Student: What are we starting from? The target is a FeoA family protein from Nostocales, possibly a single domain of it: MFTPFSFTGCSLELLKPGEKGIIISCKTQDESIRKKLISMGITTGNSIILEQQFPSLIVKFNNISMTIDRQTARAIYVRVVDG

The binder is an antibody Fv: VH: QVQLQQSGADLVRPGASVKLSCTASGFTFTNLFIHWVKQRPEQGLEWIGRIRLKNGDTKYAPKFQDKATLTADTSSNTAYLQLSSLTSEDTAVYYCGRLFDDASWGQGTTLTVSS VL: DIVMTQSQKLMSTSVGDRVSITCKASQIIIFFVAWYQQKPGQSPKPLIYLASNRHTGVPDRFTGSGSGTDFTLTINNVQSDDLADYFCLQEFDSPKTFGAGTKLELK

Structure prediction before any mutation:
């Protein structure tokens, strides 16, 4: 039986350290999170790397490493490159 | 930018094995995937598999699972493609490369299998 | 396996023309397609990644478009240097699979 996992991707929060994802959608009903995504320049088709899972999420986006809170990361859906 | 240098052309006999190399340079990043591709005029381009240099993790196309073995030497940033039980069907140009936004390909290695 | 179909095997054109090369996936692949240029005796040159993004150094006359299953590489103002084979690659699932290619030649 086929599963549609390849269409939905996974949350950025669930990546392992060192994994690169391609952003396929951003989904949130929280206006403050939406504004944060816009300010970060998070858009579909861009790549993002998870650098650290603990104690806090650190990502690399546009060659800049930054801390991202888990609620914001949960709104970003990616497909893991070759993972 | 990452540069991929492949080993030189090779001429081998049927039944033998060969090991082709692909060396990455131009950075110190260890989380690199190297993909391997076979090109023949009539069959076009075929993805063989890929290896993660950091830990040797591999993935193969089903067609190549019994033909190809991918290995890596992280100390020299080199990926290897070993082809076993060579036949005339293995005569091809073999490329190593990176995909997605960082795509770059090596110059290719011509393998000729001839009796 | 995902099949990538390039229905046009050969296209004849003139310098200055606009050419569109198509590629169709056998299933939805979102935008996970790349376009490559290859000249005889050379390795494939990356042109477009993720359906519409030009690689560094690729002239703006090359544009990629499409999503889902239908993808197009458009070459505006074709130059003699653009005469080559062009093929798509899906990077959505393993095994990664290539289109059979479209050869662009002068009339």
């Amino acid at each position: 039986m086929f599963t549609p996992f390849s269409f939905t991707g996974c949350s950025l929060e669930l990546l392992k350290p060192g994994e690169k994802g391609i952003i396929i959608s951003c989904k949130t009903q929280d206006e403050s999170i939406r504004k944060k995504l816009i300010s970060m320049g998070i858009t579909t088709g861009n790549s993002i790397i998870l650098e650290q899972q603990f104690p806090s999420l650190i990502v690399k986006f546009n060659n800049i490493s930054m801390t991202i809170d888990r609620q914001t990361a949960r709104a970003i859906y990616v497909r893991v490159v070759d993972g | 930018q990452v540069q991929l240098q492949q080993s030189g052309a090779d001429l081998v006999r049927p039944g033998a094995s060969v090991k082709l190399s692909c060396t990455a340079s131009g950075f110190t990043f260890t989380n690199l995937f190297i993909h391997w591709v076979k090109q023949r005029p009539e069959q076009g381009l075929e993805w063989i598999g890929r290896i993660r240099l950091k830990n040797g993790d591999t993935k193969y196309a089903p067609k190549f699972q019994d033909k190809a073995t991918l290995t890596a030497d992280t100390s020299s940033n080199t990926a290897y493609l070993q082809l076993s039980s060579l036949t005339s069907e293995d005569t091809a140009v073999y490329y190593c490369g990176r995909l997605f936004d960082d795509a770059s390909w090596g110059q290719g290695t011509t393998l000729t299998v001839s009796s | 396996d995902i099949v990538m179909t390039q229905s046009q095997k050969l296209m004849s054109t003139s310098v200055g023309d606009r050419v569109s090369i198509t590629c169709k996936a056998s299933q939805i692949i979102i935008f996970f397609v790349a376009w490559y240029q290859q000249k005889p005796g050379q390795s494939p040159k990356p042109l477009i990644y993720l359906a519409s993004n030009r690689h560094t150094g690729v002239p703006d006359r090359f544009t990629g478009s499409g999503s889902g299953t239908d993808f197009t590489l458009t070459i505006n103002n074709v130059q003699s240097d653009d005469l080559a084979d062009y093929f798509c690659l899906q990077e959505f699932d393993s095994p990664k699979t290539f289109g059979a290619g479209t050869k662009l030649e002068l009339k």

Tutor: We call its heavy chain HC and its light chain LC, numbering each sequentially rather than by an antibody scheme. The structures and binding effects we discuss are plausible, but all are computed and none measured.

LC Phe31, Phe32 and Leu50 cover a hydrophobic patch around target Ile22 and Ile24. Target Arg79 meets LC Phe32 and Phe92 and forms a salt bridge with LC Asp93. HC Asp101 and Asp102 pair with target Lys20, while HC Asn31 hydrogen bonds to the backbone of target Gly18. Near the target's C-terminus, HC Phe100 rests on Val81, and HC Phe33, His35, Arg50 and LC Lys96 surround Asp82. Each step is compared with the current lead, initially this design.

Student: What does tyrosine in place of HC Phe33 do?

Tutor: The predicted ranking is essentially unchanged. This CDR-H1 ring still lies against target Asp82 and now reaches Gly83, while LC Ile30 picks up target Phe7. The added hydroxyl seems tolerated without a clear benefit here, so the starting design stays.

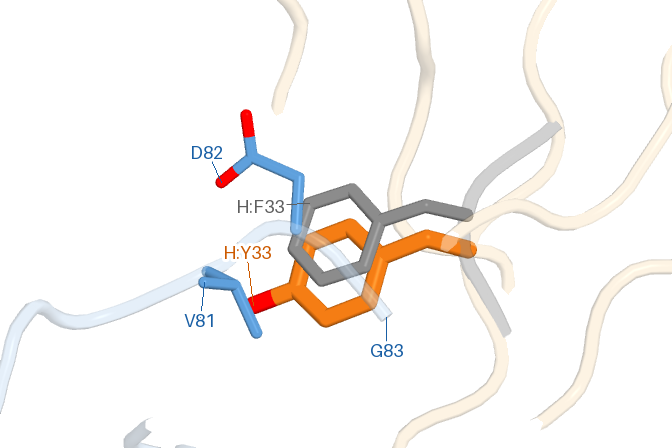
Tyrosine in place of HC Phe33 near target Val81, Asp82 and Gly83, with the old side chain gray, the new one orange and target residues blue. The close-ups each come from a single predicted structure, whose polar contacts are dashed; the description keeps to bonds found in a majority of the models.

Student: And tryptophan in place of LC Phe32?

Tutor: Predicted affinity decreases. In CDR-L1, phenylalanine spans target Ile22, Ile24 and Arg79. Tryptophan loses Ile24, and the LC Asp93 salt bridge disappears, although new contacts form at target Gly83. The larger ring probably fits this surface less well.

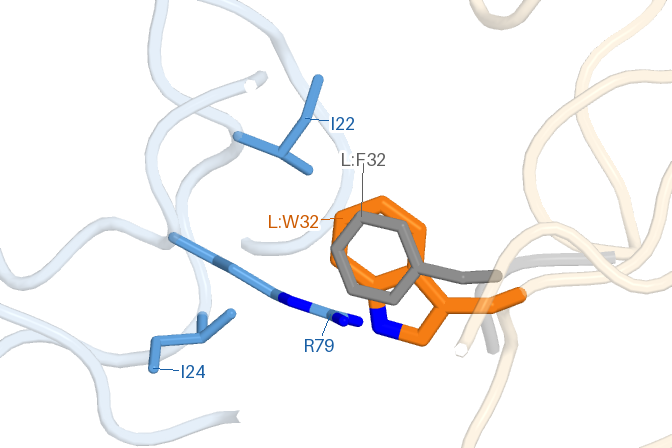
Tryptophan in place of LC Phe32, with target Ile22, Ile24 and Arg79.

Student: What about alanine in place of HC Phe100?

Tutor: It comes out about level in the prediction and is not kept. This CDR-H3 position trades contact with target Val81 for Gly83. Removing a whole ring at so little cost suggests that it contributes little in this design.

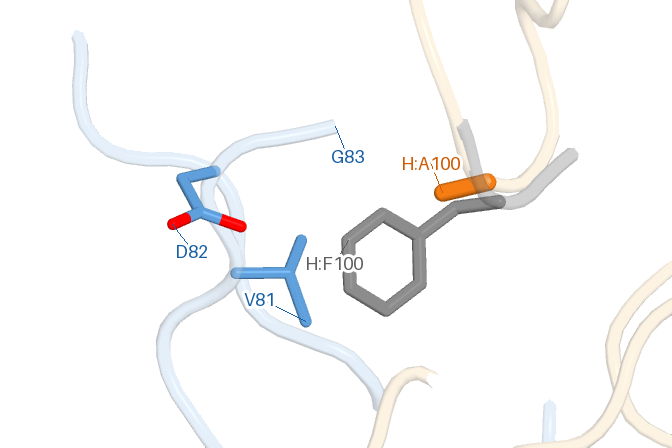
Alanine in place of HC Phe100, with target Val81, Asp82 and Gly83.

Student: How does glutamate in place of LC Asp93 fare?

Tutor: Predicted binding hardly shifts, and aspartate stays. The longer side chain keeps the negative charge in CDR-L3, yet only grazes target Arg79. The original salt bridge may be worth little, as is common when water competes for the charges.

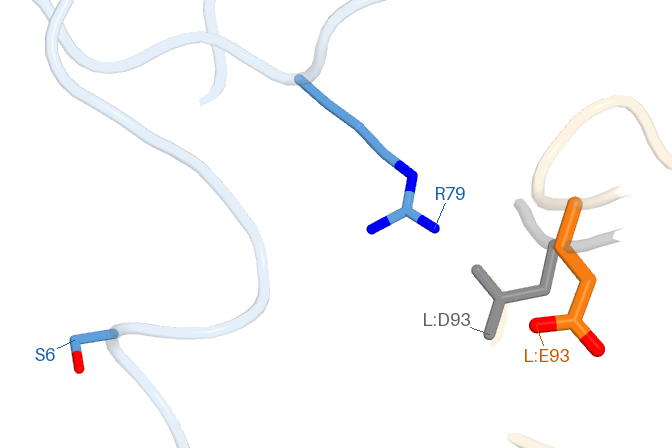
Glutamate in place of LC Asp93, with target Ser6 and Arg79.

Student: Suppose we combine glycine in place of HC Arg52 with threonine in place of LC Ile30?

Tutor: The pair ranks lower. Arg52, in CDR-H2, brushes target Pro17 and Gly18, whereas glycine makes no lasting contact. LC position 30 moves from skimming target Ile24 to resting on Phe7. HC Thr30 and LC Phe31 also gain contacts, so the interface offers no clear explanation, and neither replacement can be singled out.

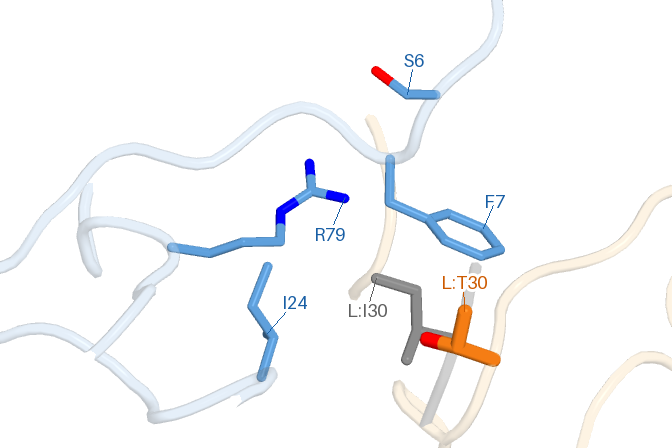
Threonine in place of LC Ile30, with target Ser6, Phe7, Ile24 and Arg79.

Student: What happens with arginine in place of LC Asn53?

Tutor: Predicted affinity increases, and this becomes the current lead. Asparagine in CDR-L2 has no stable contact. Arginine lies against target Gly45 and hydrogen bonds to Asn46 and the backbone of Thr44. Its length and hydrogen bond donors seem well suited to this polar turn. Meanwhile, HC His35 takes over from HC Arg50 in bonding to the backbone of target Asp82.

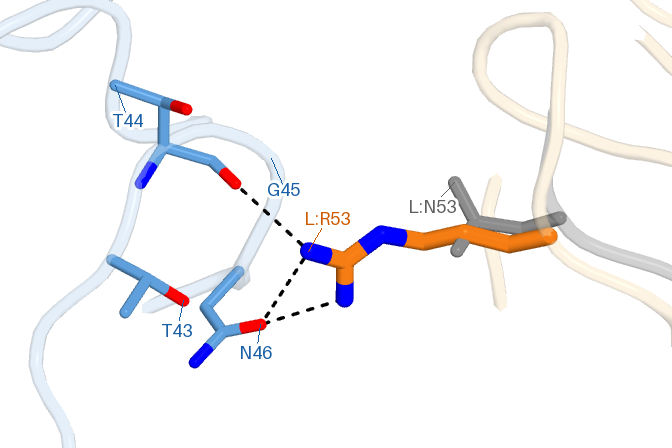
Arginine in place of LC Asn53, with target Thr43, Thr44, Gly45 and Asn46.

Student: And valine in place of LC Phe32?

Tutor: It falls far behind in the prediction. No reliable binding pose emerges, so there are no new contacts to interpret. Valine is probably too short to span target Ile22, Ile24 and Arg79 as the ring does.

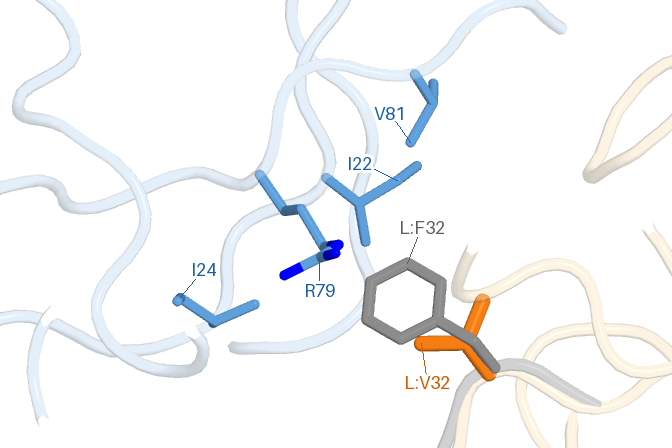
Valine in place of LC Phe32, laid onto the earlier design's pose, with target Ile22, Ile24, Arg79 and Val81.

Student: What about arginine in place of HC Asn31, together with tyrosine in place of LC His55?

Tutor: That combination outperforms the current lead in silico, and both replacements carry forward. Arg31, in CDR-H1, preserves the backbone hydrogen bond to target Gly18, adds one to Gly83, and lies along Lys20 and Ile49. HC Asp102 loses its salt bridge to target Lys20. LC position 55 has no settled target contact before or after. Arginine's reach is a tempting explanation, but this step cannot divide the credit.

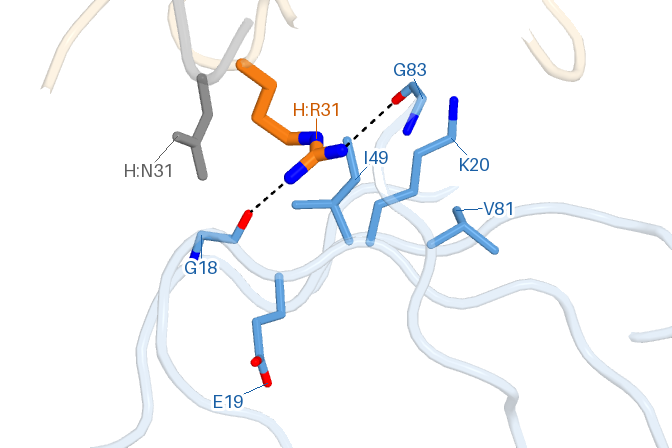
Arginine in place of HC Asn31, with target Gly18, Lys20, Ile49 and Gly83.

Student: What does tyrosine in place of HC Phe33 do in this background?

Tutor: Now it is predicted to strengthen binding, and it joins the current lead. As before, the ring keeps target Asp82 and adds Gly83. This time the HC Asp102 salt bridge to target Lys20 also returns. With HC Arg31 reaching Gly83 too, the two side chains may steady the target's tail together. A neutral replacement can evidently matter once its surroundings change.

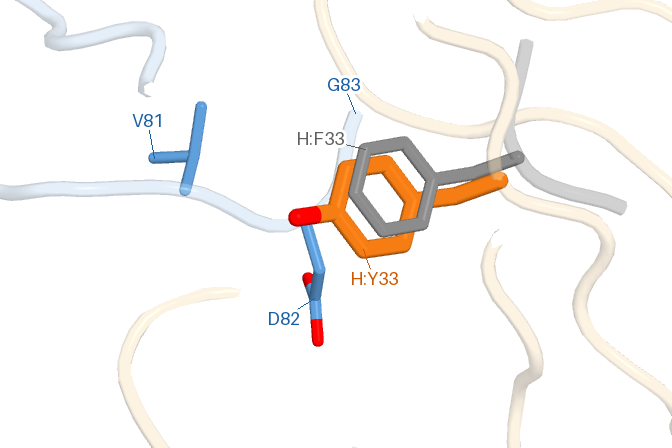
Tyrosine in place of HC Phe33, with target Val81, Asp82 and Gly83.

Student: How about valine in place of HC Arg52?

Tutor: Predicted affinity decreases sharply. Arginine only brushes target Gly18, so valine's lack of contact explains little by itself. However, HC Arg31 loses target Lys20 and Gly83, and HC Tyr33 also loses Gly83. Arg52 may help position its neighbors, which would also fit the earlier result involving glycine.

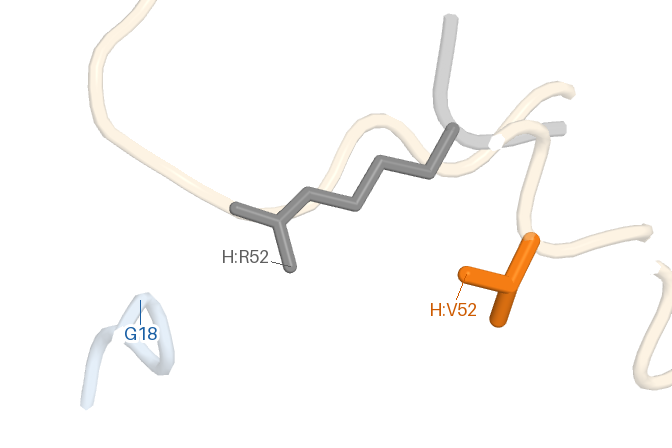
Valine in place of HC Arg52, with target Gly18.

Student: And histidine in place of HC Tyr33?

Tutor: It ranks lower. Histidine stays against target Asp82 but exchanges packing on Gly83 for a hydrogen bond to its backbone. Tyrosine's broader cover may be worth more than that bond, since a polar group must shed water to form one.

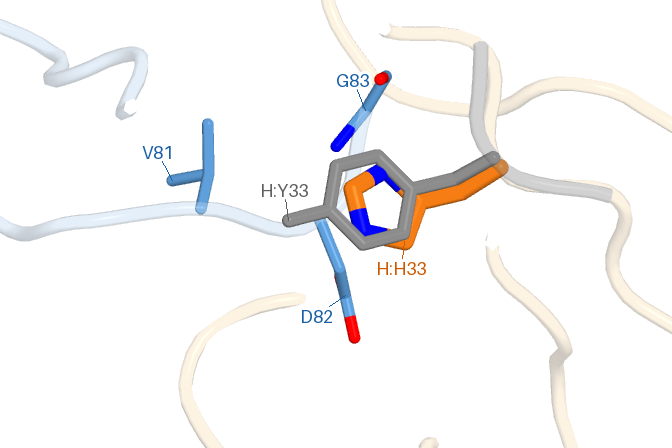
Histidine in place of HC Tyr33, with target Val81, Asp82 and Gly83.

Student: What follows from asparagine in place of LC Arg53, plus serine in place of LC Asp93?

Tutor: The pair underperforms badly in silico. Asparagine gives up the hydrogen bonds to target Thr44, Gly45 and Asn46, and HC Arg31 slips from target Lys20 and Gly83. Asp93 by now only grazes target Arg79, as does serine. Losing Arg53 is the likelier cause, given its earlier benefit alone, though serine may contribute.

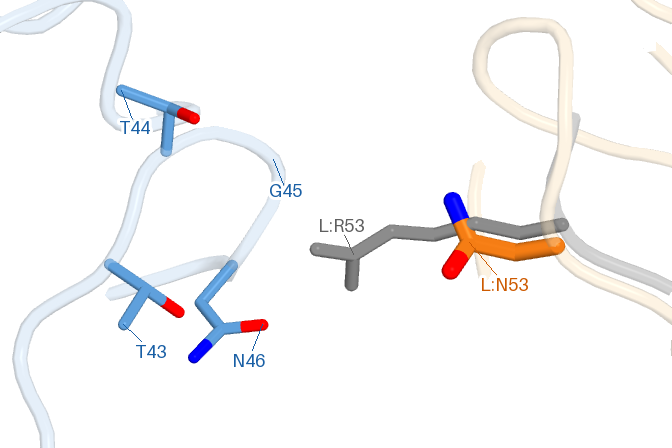
Asparagine in place of LC Arg53, with target Thr43, Thr44, Gly45 and Asn46.

Student: What about isoleucine in place of LC Phe32?

Tutor: This is predicted to weaken binding. Isoleucine retains target Arg79 but loses both Ile22 and Ile24. Being hydrophobic is apparently insufficient here: a branched side chain lacks the flat face that covers the patch.

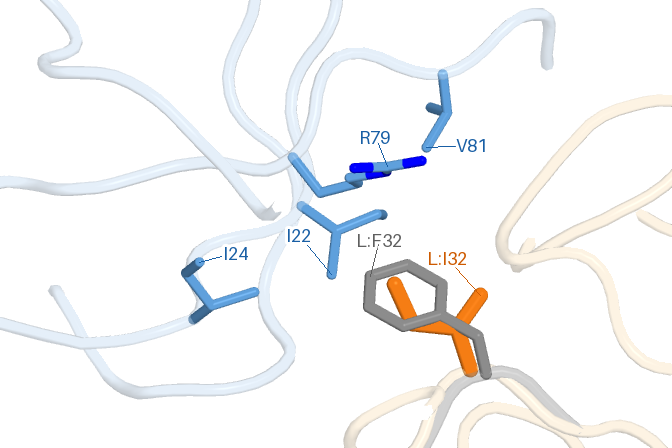
Isoleucine in place of LC Phe32, with target Ile22, Ile24, Arg79 and Val81.

Student: And tyrosine in place of LC Phe31?

Tutor: It ranks much lower. Phenylalanine nestles against target Ile22, Ile24 and Gly45. Tyrosine gives up that packing for a hydrogen bond to the backbone of Ile23, and HC Tyr33 loses target Gly83. Satisfying the hydroxyl probably displaces the ring from its hydrophobic seat.

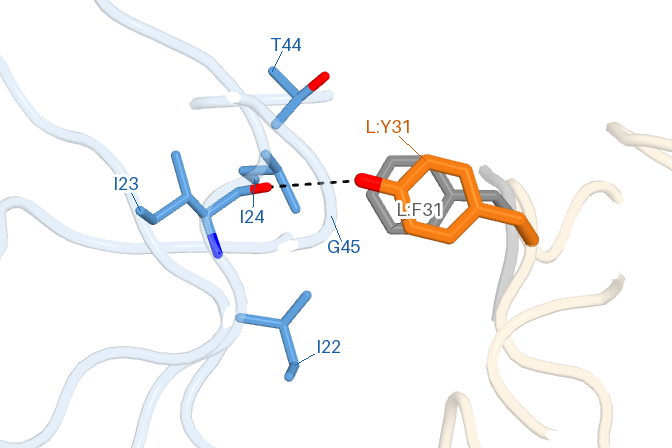
Tyrosine in place of LC Phe31, with target Ile22, Ile23, Ile24 and Gly45.

Student: How does tyrosine in place of HC Arg31 compare?

Tutor: It comes out well behind in the prediction. In the current lead, arginine lies against target Lys20, despite their like charges, and bonds to the backbone of Gly83. Tyrosine rests on Gly18 and Ile49 instead. Even a new hydrogen bond from LC Ser94 to target Asp82 does not compensate, suggesting that this position favors a long, flexible donor.

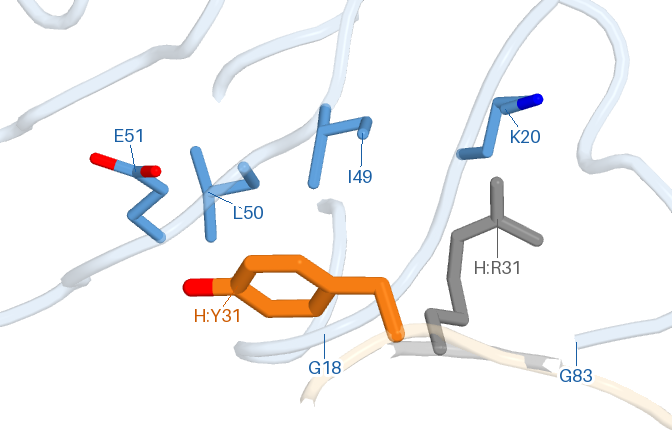
Tyrosine in place of HC Arg31, with target Gly18, Lys20, Ile49 and Gly83.

Student: What does methionine in place of LC Gln27 do?

Tutor: Predicted affinity stays about the same, so it is not adopted. Glutamine in CDR-L1 has no consistent contact, while methionine reaches target Phe7. The HC Asp102 salt bridge to target Lys20 is lost, however. These changes may cancel, or both may be minor.

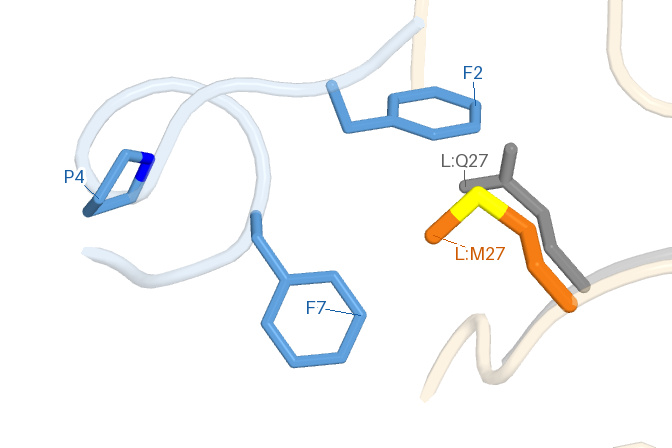
Methionine in place of LC Gln27, with target Phe2, Pro4 and Phe7.

Student: And asparagine in place of HC Arg31, along with arginine in place of HC Lys54?

Tutor: Together they are predicted to weaken binding. Asparagine touches target Gly18 but loses Lys20 and Gly83. Arg54 just skims target Pro17, where lysine had no firm contact, and HC Arg52 gains a backbone hydrogen bond to target Gly18. The result fits a useful role for Arg31, although the paired replacement prevents a clean attribution.

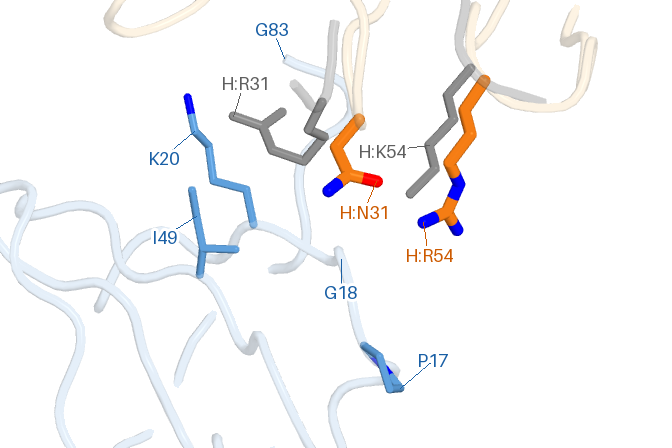
Asparagine in place of HC Arg31 and arginine in place of HC Lys54, with target Pro17, Gly18, Lys20 and Gly83.

Student: What about glycine in place of LC Phe32, with threonine in place of LC Ser94?

Tutor: Predicted affinity decreases steeply. Glycine leaves target Ile22, Ile24 and Arg79, and threonine loses serine's faint touch on Asp82. LC Phe31 shifts from target Gly45 toward Arg79 and Val81, perhaps into the vacated space. The missing ring is the likely cause, given the other replacements there, but threonine's share is unknown.

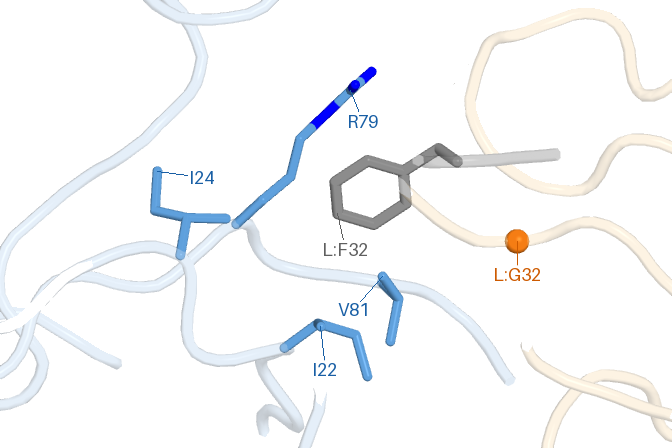
Glycine in place of LC Phe32, with target Ile22, Ile24, Arg79 and Val81.

Student: Which design is best overall, then?

Tutor: The one carrying HC Arg31 and Tyr33 with LC Arg53 and Tyr55. It ranks far higher than the start and has a confidently predicted interface. Its sequence is: VH: QVQLQQSGADLVRPGASVKLSCTASGFTFTRLYIHWVKQRPEQGLEWIGRIRLKNGDTKYAPKFQDKATLTADTSSNTAYLQLSSLTSEDTAVYYCGRLFDDASWGQGTTLTVSS VL: DIVMTQSQKLMSTSVGDRVSITCKASQIIIFFVAWYQQKPGQSPKPLIYLASRRYTGVPDRFTGSGSGTDFTLTINNVQSDDLADYFCLQEFDSPKTFGAGTKLELK

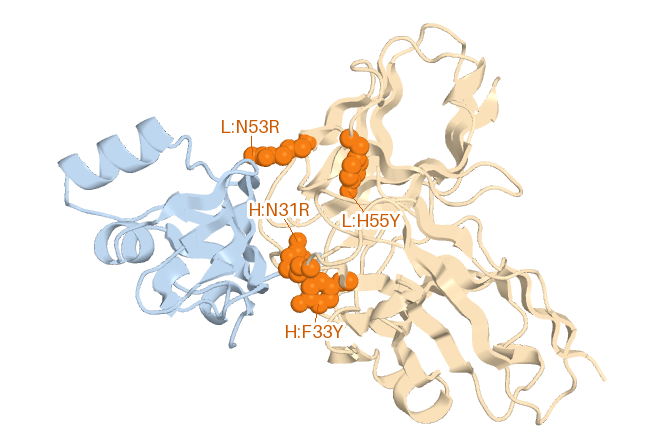
The whole final complex, with the target pale blue, the binder pale orange and side chains that differ from the start as orange spheres.

Student: So what does this target want from a binder?

Tutor: The predictions favor phenylalanines at LC 31 and 32, covering target Ile22 and Ile24. Beside them, arginine at LC 53 supplies reach and hydrogen bonds to the turn from target Thr44 to Asn46. At the target's tail, they favor arginine at HC 31 together with tyrosine at HC 33, both meeting Gly83.

The design also retains HC Asp101 and Asp102 against target Lys20, HC His35, Arg50 and LC Lys96 around target Asp82, and LC Phe92 on target Arg79, though none is tested by replacement. The contribution of LC Tyr55 remains unresolved.

The predictions argue against shrinking or enlarging LC Phe32, adding a hydroxyl to LC Phe31, or shortening HC Arg52 just because it makes little contact. Above all, they discourage trading well-fitted ring packing for a lone hydrogen bond.